The surface this antibody Fv covers is mostly helical, with exposed aromatic and aliphatic side chains lying among charged ones and loop residues at the edges. It belongs to a homing endonuclease LAGLIDADG domain-containing protein from Flavobacteriaceae.

Target sequence: MIYTKYFSGLIAQYGRPNMSDTQFRLLMNIVHLEGRLEGINTIKRKLEGTREAHRFDIEYFNVHKKLTELTGNLPPESLKSRLFVT

Starting design: VH: EVQLVESGGGLVKPGGSLRLSCAASGFTFSSSMMHWVRQTPEKRLEWVATIFSDGGSTYFPDSVKGRFTISRDNAKNSLYLQMNSLRAEDTAVYYCARSIRVPSLGYYFLMAVWGQGTTVTVSS VL: DIVMTQTPLSLSVTPGQPASISCKSSQRLLDFSGHDALNWYLQKPGQSPQLLIYYASNRASGVPDRFSGSGSGTDFTLKISRVEAEDVGVYYCMQQLLPPFTFGGGTKVEIK

A model of the two together, with the target as the first chain:
Amino acid sequence: MIYTKYFSGLIAQYGRPNMSDTQFRLLMNIVHLEGRLEGINTIKRKLEGTREAHRFDIEYFNVHKKLTELTGNLPPESLKSRLFVT
Amino acid sequence: EVQLVESGGGLVKPGGSLRLSCAASGFTFSSSMMHWVRQTPEKRLEWVATIFSDGGSTYFPDSVKGRFTISRDNAKNSLYLQMNSLRAEDTAVYYCARSIRVPSLGYYFLMAVWGQGTTVTVSS
Amino acid sequence: DIVMTQTPLSLSVTPGQPASISCKSSQRLLDFSGHDALNWYLQKPGQSPQLLIYYASNRASGVPDRFSGSGSGTDFTLKISRVEAEDVGVYYCMQQLLPPFTFGGGTKVEIK
Repeated sequence: MIYTKYFSGLIAQYGRPNMSDTQFRLLMNIVHLEGRLEGINTIKRKLEGTREAHRFDIEYFNVHKKLTELTGNLPPESLKSRLFVT
Repeated sequence: EVQLVESGGGLVKPGGSLRLSCAASGFTFSSSMMHWVRQTPEKRLEWVATIFSDGGSTYFPDSVKGRFTISRDNAKNSLYLQMNSLRAEDTAVYYCARSIRVPSLGYYFLMAVWGQGTTVTVSS
Repeated sequence: DIVMTQTPLSLSVTPGQPASISCKSSQRLLDFSGHDALNWYLQKPGQSPQLLIYYASNRASGVPDRFSGSGSGTDFTLKISRVEAEDVGVYYCMQQLLPPFTFGGGTKVEIK
């Protein structure tokens, strides 16, 4: 969970930044989708080797695609300037 | 033994249609994500289509979207590619491919097993 | 679209000598699980592509340990520690991070 860990770490170390409502919603969407992706991966690991292993392939693909669109697949450090007024 | 055998290639005029088939054996086809990949005469590899195991979730690059349709019959272990409005740039060897998962790394789409290919030539 | 650039276009190698192939992507291939979504394929003469390396550095089943993949982010390398006659063919890298899934232009490896 590279985005969630990075931004929660920044907030813990430096406090809450100034953000517009739009920037806040973007950050929350990134954190939400990353959390969903981690949850799907956990379930898929438990299902591996069973007939049900493929059941979450479509959801994983769709969540991954949305998260990539929101982040541009940039490292969290590169997103900092989009999400925070510095 | 895992086998993927493509068929249905041939010569067709621009604007024509062609349907490719892929017969699968040696694995659980109904739980596998399947793909079509083509190799141009210049030996470039191009992804053409993906279909998930449910048969309803499909994906295409813009170059073929709206012209090509991918489908599957899980009861017959068969994958299909319907190609309409064919163009000269669609000339290629068409491979079907099977994805596998790698348990140690979680979920991945790996085009690990490829068929022998079927040749489509689009020319006047 | 993610552009994959391979170098060199061709490589002529004395048997038993090492070979190195570069693949560069137009954007980072690191997925959200921390793995680089980069695969290597070999197409031997008259054959279809076969998987060699997946997720940058993992050898596929049955692939000899003289093949190794390395790199991260946008820069990836396939190495053959000692080239053998059976290693002749065209090597392709492929990204599987984001559709459209895209391949490098290929590197032809020959024995001289």

Nothing here was measured: every structure and outcome is a computed prediction. Binder residues are marked HC (heavy chain) or LC (light chain) and numbered sequentially along each chain, not by an antibody scheme. Unmarked residues are the target's. Each round mutates the incumbent, the best design so far, and is judged against it.

Q: HC Y107, in CDR-H3, rests against K44, D57 and Y60 of the target. What does the larger ring of HC Y107→W do?

A: The score is essentially unchanged, and the starting design stays. Tryptophan keeps only the Y60 contact, while HC R101 no longer sits near the like-charged K44. Lost packing and eased repulsion may offset each other.

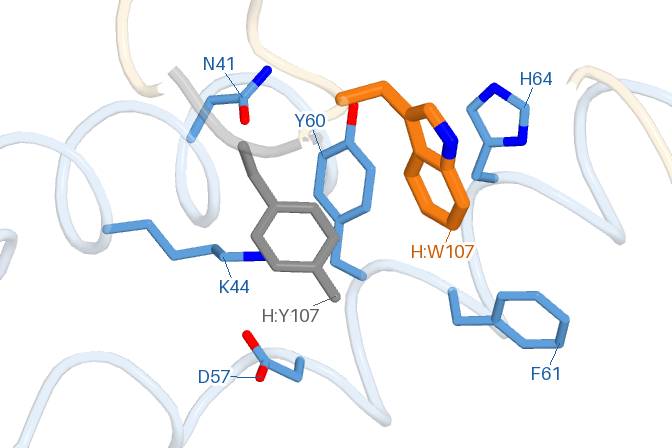
HC Y107→W near K44, D57 and Y60, with the old side chain gray, the new one orange and target residues blue. In every panel, a dashed line is a polar contact in that particular model; the text counts only contacts that most of the models share.

Q: HC F52, in CDR-H2, lies across D57, I58 and F61. In CDR-H3, HC R101 forms salt bridges with E48 and D57, touches A53 and H54 and sits near K44, while HC P103 leans on E48. How do HC F52→Y, HC R101→S and HC P103→E fare together?

A: They are predicted to impair binding severely and are dropped. The variant cannot be placed reliably on the target. Removing a cation and adding an anion beside acidic residues is a plausible cause, though no mutation is isolated.

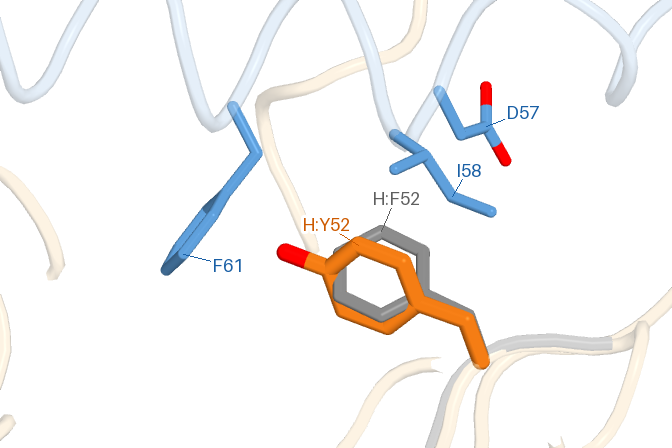
HC F52→Y beside D57, I58 and F61, with the variant laid onto the earlier design's pose.

Q: HC S57, a small CDR-H2 residue, touches I58. What follows from HC S57→Y?

A: The variant is inferior by the score, so serine stays. Its binding geometry is uncertain, which leaves only the guess that a ring is too bulky here.

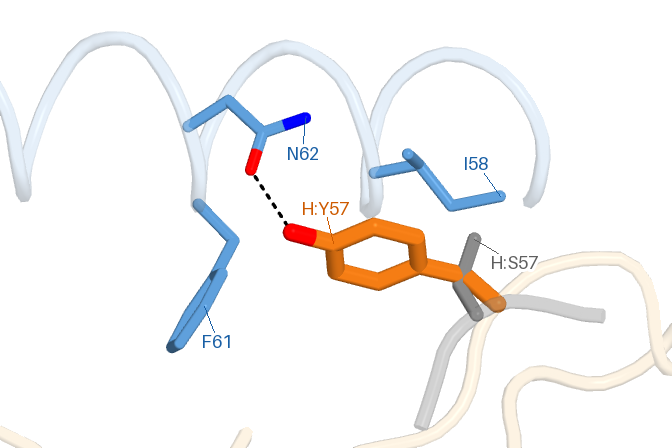
HC S57→Y with I58, F61 and N62.

Q: HC S57 meets I58, HC R101 pairs with E48 and D57, and LC Q96 in CDR-L3 has no lasting contact. What about HC S57→A, HC R101→Y and LC Q96→N?

A: This set is predicted to impair binding and is discarded. No dependable complex emerges. Tyrosine cannot replace arginine's salt bridges, but the other mutations may contribute too.

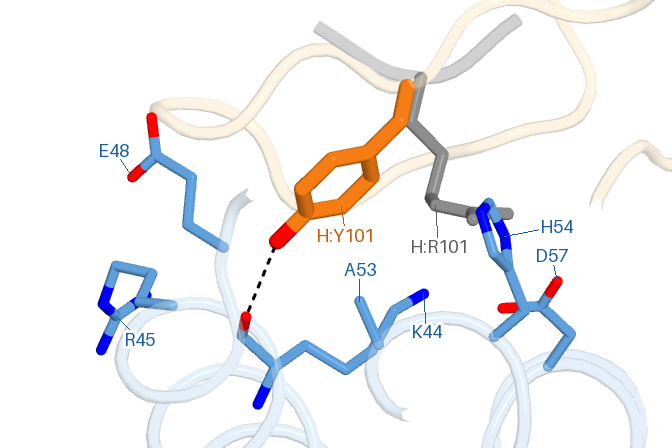
HC R101→Y among K44, E48, H54 and D57.

Q: What happens when HC R101→T alone replaces the partner of E48 and D57?

A: It is inferior by the score, and arginine remains. The modelled placement is too uncertain to read contacts from, but a short, neutral side chain presumably lacks the reach and charge to engage those carboxylates.

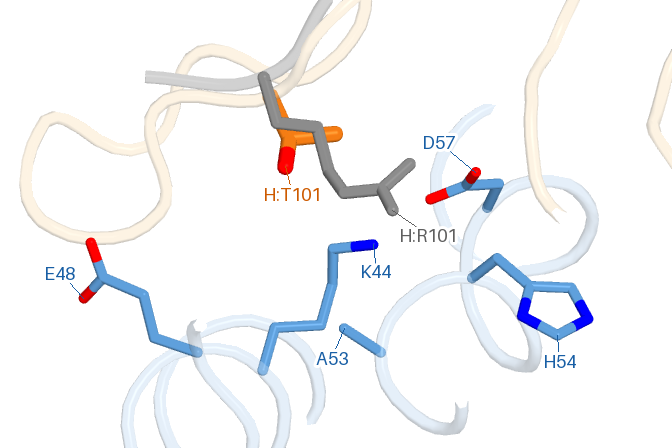
HC R101→T with E48, A53, H54 and D57.

Q: LC F32, in CDR-L1, nestles against Y3, L37, H64, L67 and T68. How does LC F32→H compare?

A: It is predicted to improve binding and becomes the incumbent. Histidine keeps L37 and L67 and hydrogen-bonds to T68, which LC L97 now also touches. A smaller ring may fit this partly polar patch more comfortably.

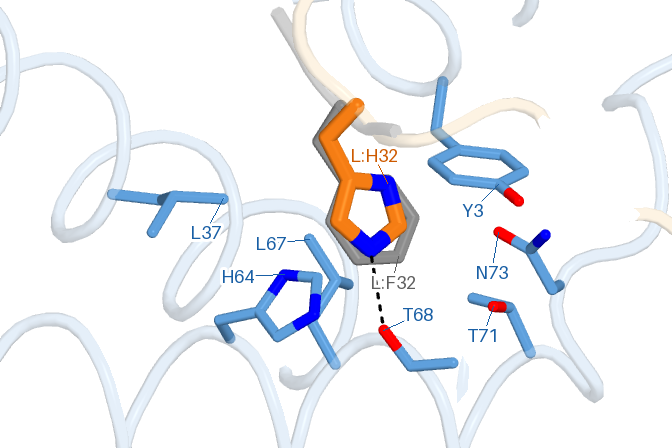
LC F32→H among Y3, L37, H64, L67 and T68.

Q: In this incumbent, HC R101 touches A53 and H54 and pairs with D57. HC Y108 grazes Y60, and the backbone of LC L30 hydrogen-bonds to N73. What comes of HC R101→G, HC Y108→D and LC L30→Y?

A: The combination is inferior by the score and is set aside. Glycine makes no stable contact, the new aspartate presses against the like-charged D57, and HC Y107 loses K44. The backbone bond to N73 survives, so the more negative CDR-H3 is the likelier problem.

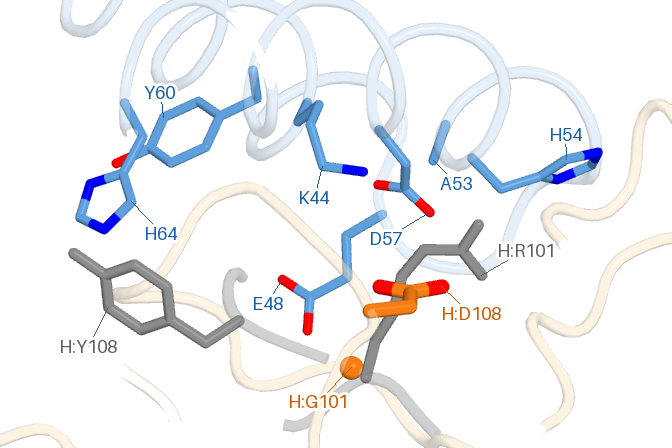
HC R101→G and HC Y108→D near K44, H54, D57 and Y60.

Q: HC Y108 only brushes Y60. What does removing its hydroxyl with HC Y108→F do?

A: The two designs are about level by the score, and the incumbent holds. Phenylalanine settles against K44, a contact that apparently adds little by itself.

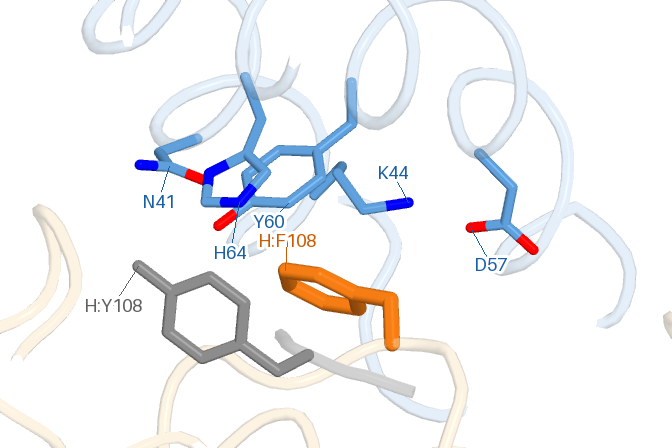
HC Y108→F with K44, D57 and Y60.

Q: LC H32 touches L37 and L67 and hydrogen-bonds to T68. How does the aliphatic LC H32→L fare?

A: Predicted binding hardly moves, so histidine stays. Leucine contacts Y3 and L67 without bonding to T68. That bond therefore seems dispensable when a medium-sized side chain supplies hydrophobic contact.

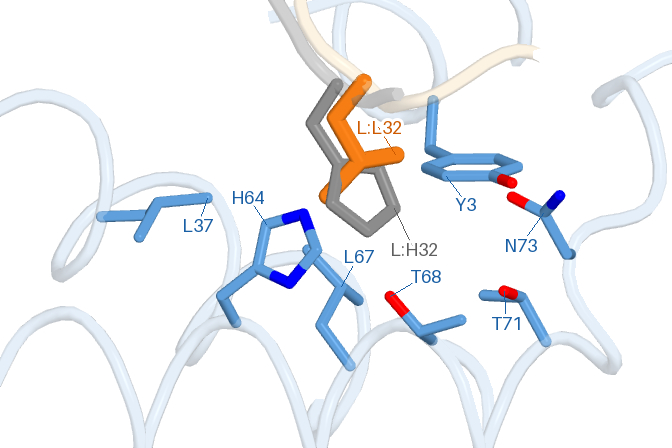
LC H32→L beside Y3, L37, L67 and T68.

Q: HC S53 in CDR-H2 skims H54. In CDR-H3, HC I100 has no persistent contact and HC Y108 grazes Y60. What is the effect of HC S53→G, HC I100→V and HC Y108→F?

A: The trio is superior by the score, and all three are carried forward. HC F108 takes over the K44 contact from HC Y107, while neither HC G53 nor HC V100 steadily touches the target. Elsewhere, HC M33 reaches F61, and HC R101 gains hydrogen bonds to H54 and the A53 backbone. Since HC Y108→F alone was neutral, one or both smaller residues probably help the loops settle, perhaps in concert with it.

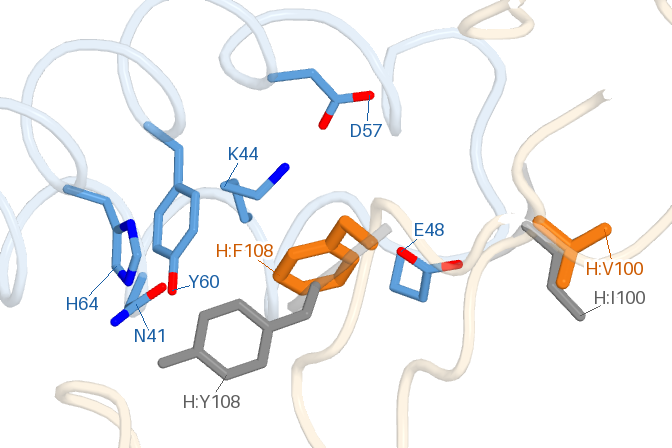
HC Y108→F and HC I100→V with K44, E48, D57 and Y60.

Q: LC H32 now lies against Y3, L37 and L67 and still bonds to T68. What does LC H32→G do?

A: It is predicted to impair binding greatly and is not kept. Glycine holds none of those contacts, and HC R101 loses its hydrogen bond to H54. The likely cost is a hydrophobic patch left uncovered with nothing to compensate.

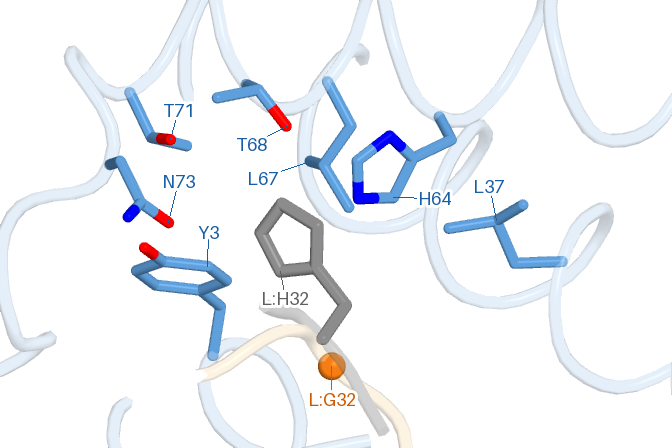
LC H32→G with Y3, L37, L67 and T68.

Q: HC R101 engages E48, A53, H54 and D57, HC F108 meets K44, and HC F109 covers D57, Y60 and F61. How do HC R101→Q, HC F108→Y and HC F109→I fare?

A: They are far inferior by the score, leaving the incumbent in place. No trustworthy arrangement of the complex is found. Losing both the arginine's charge and a central aromatic ring could explain this, but their shares cannot be separated.

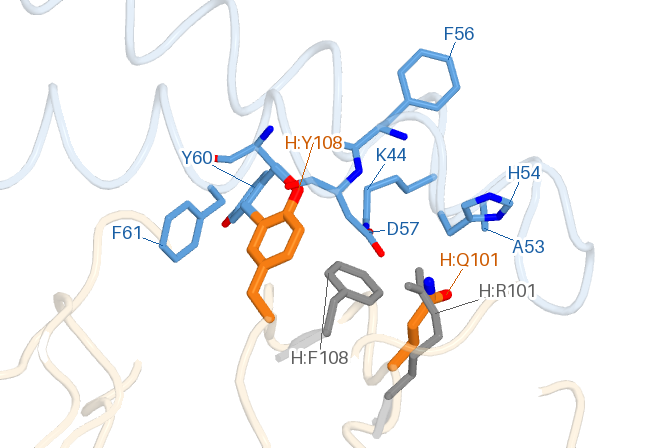
HC R101→Q and HC F108→Y near K44, H54, D57 and Y60.

Q: HC R101 bridges to E48 and D57 and hydrogen-bonds to H54 and the A53 backbone. What about HC R101→K, another cation?

A: Lysine is predicted to impair binding sharply, so arginine stays. The D57 salt bridge and H54 hydrogen bond persist, but the links to E48 and A53 vanish. Charge alone appears insufficient: arginine's broad guanidinium group can serve more partners at once than lysine's amine.

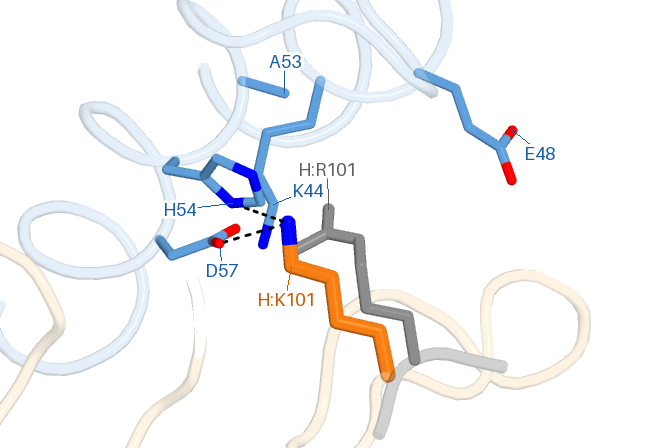
HC R101→K among E48, A53, H54 and D57.

Q: HC S57 still touches I58. What does the flexible, hydrophobic HC S57→M bring?

A: It is inferior by the score and is dropped. Methionine touches I58 too, but HC D54 loses I58, HC M33 loses F61, and HC R101 loses its bond to H54. The longer side chain may nudge the heavy chain out of position.

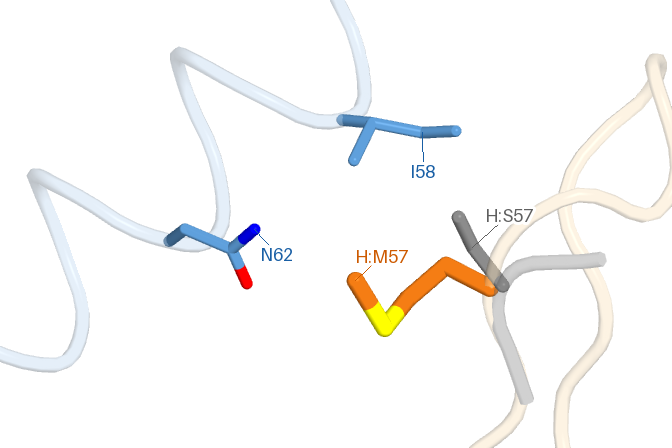
HC S57→M beside I58 and N62.

Q: HC S57 contacts I58, nearby HC Y59 rests on F61 and hydrogen-bonds to N62, and LC L30 bonds to N73 through its backbone. What results from HC S57→I, HC Y59→K and LC L30→M?

A: By the score the variant is far inferior, and the incumbent stands. The new residues keep I58, F61 and N73 respectively, but the N62 bond is gone. So are the contacts of HC M33 with F61, HC D54 with I58 and LC L97 with T68. The pattern partly repeats the previous round, suggesting crowding at HC position 57, possibly compounded by the missing tyrosine.

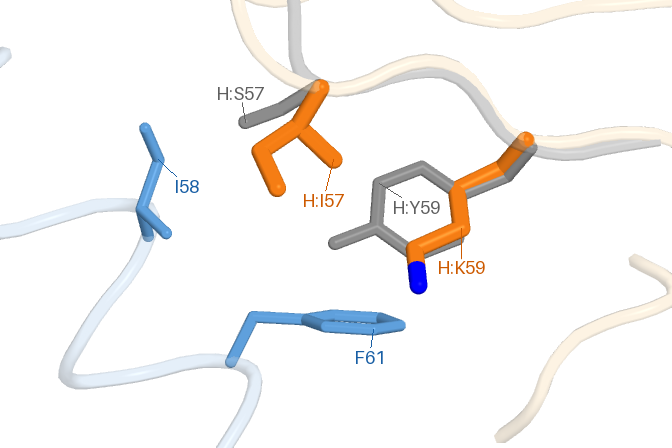
HC Y59→K and HC S57→I with I58 and F61, the old binder laid onto the new pose.

Q: LC H32 contacts Y3, L37, L67 and T68. LC A37, also in CDR-L1, has no regular partner, and LC F101 in CDR-L3 touches F61. How do LC H32→G, LC A37→F and LC F101→Y fare together?

A: They are predicted to improve binding, and this variant becomes the incumbent. The new residues only graze I2, H64 and F61 respectively. LC D31 gains a hydrogen bond to H64, while HC R101 loses its packing against A53.

These contacts do not fully explain the gain, given how costly LC H32→G was alone. Perhaps glycine lets CDR-L1 rearrange when one or both new aromatics are there to support it. A mutation's effect can depend on its companions.

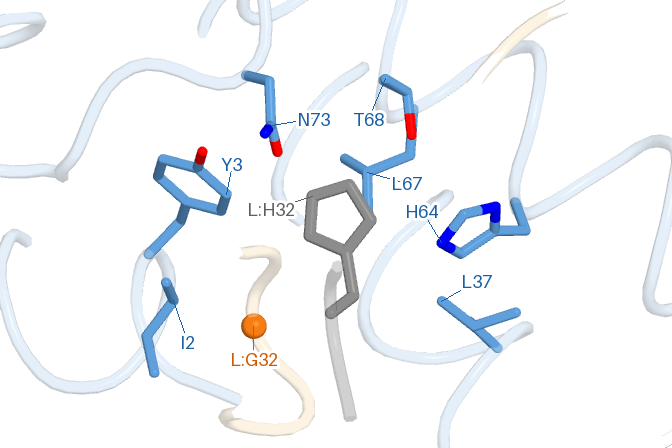
LC H32→G near I2, Y3, L37, H64 and T68.

Q: HC F108 leans on K44, HC F109 covers D57, Y60 and F61, and LC F37 brushes H64. What do HC F108→Y, HC F109→Y and LC F37→A do?

A: Together they are predicted to impair binding heavily, and none is kept. HC Y108 retains K44. HC Y109 rests on Y60 and F61 and hydrogen-bonds to the backbones of D57 and F61. LC A37 makes no lasting contact, and hydrogen bonds disappear between LC D31 and H64 and between the HC S31 backbone and H54. LC F37 may have been bracing its loop, or the hydroxyl of HC Y109 may shift the heavy chain. This round cannot tell which.

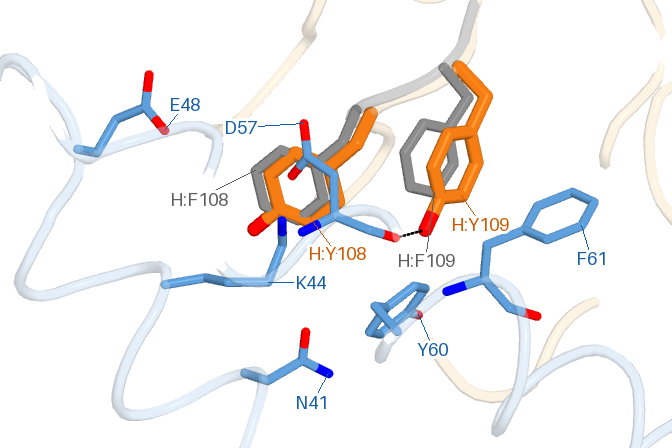
HC F109→Y and HC F108→Y with K44, D57, Y60 and F61.

The best design overall comes from the sixteenth round. It carries HC S53→G, HC I100→V, HC Y108→F, LC F32→G (by way of histidine), LC A37→F and LC F101→Y. It is far superior to the start by the score, and its interface is predicted with confidence.

Final design: VH: EVQLVESGGGLVKPGGSLRLSCAASGFTFSSSMMHWVRQTPEKRLEWVATIFGDGGSTYFPDSVKGRFTISRDNAKNSLYLQMNSLRAEDTAVYYCARSVRVPSLGYFFLMAVWGQGTTVTVSS VL: DIVMTQTPLSLSVTPGQPASISCKSSQRLLDGSGHDFLNWYLQKPGQSPQLLIYYASNRASGVPDRFSGSGSGTDFTLKISRVEAEDVGVYYCMQQLLPPYTFGGGTKVEIK

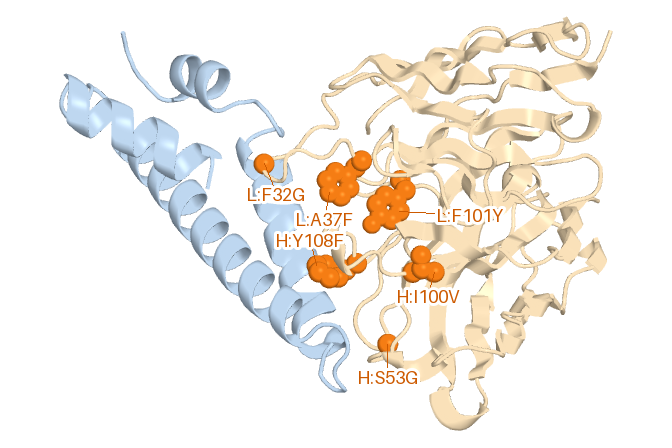
The whole final complex, with the target pale blue, the binder pale orange and side chains that differ from the start as orange spheres.

Against this target, the predictions favor arginine at HC 101, where it joins E48 and D57 and hydrogen-bonds to A53 and H54. They favor a hydrophobic cover over I58, Y60 and F61, supplied by HC M33, HC F52, HC Y59 and HC F109, although none of these was mutated alone. HC S31 holds H54, and either phenylalanine or tyrosine can serve at HC 108. On the light chain, LC R28 and LC L30 bond to N73, LC D31 bonds to H64, and LC L97, LC L98 and LC P99 spread nonpolar side chains over the region around K65 and T68.

At LC 32, the predictions favor a medium-sized histidine or leucine, or glycine accompanied by LC F37 and LC Y101. They argue against that glycine alone, against enlarging HC S57, and against replacing HC R101, even with lysine. Less certainly, since the evidence comes from combined mutations, they also disfavor acidic side chains beside E48 and D57 and changes to the rings of HC Y59 and HC F109.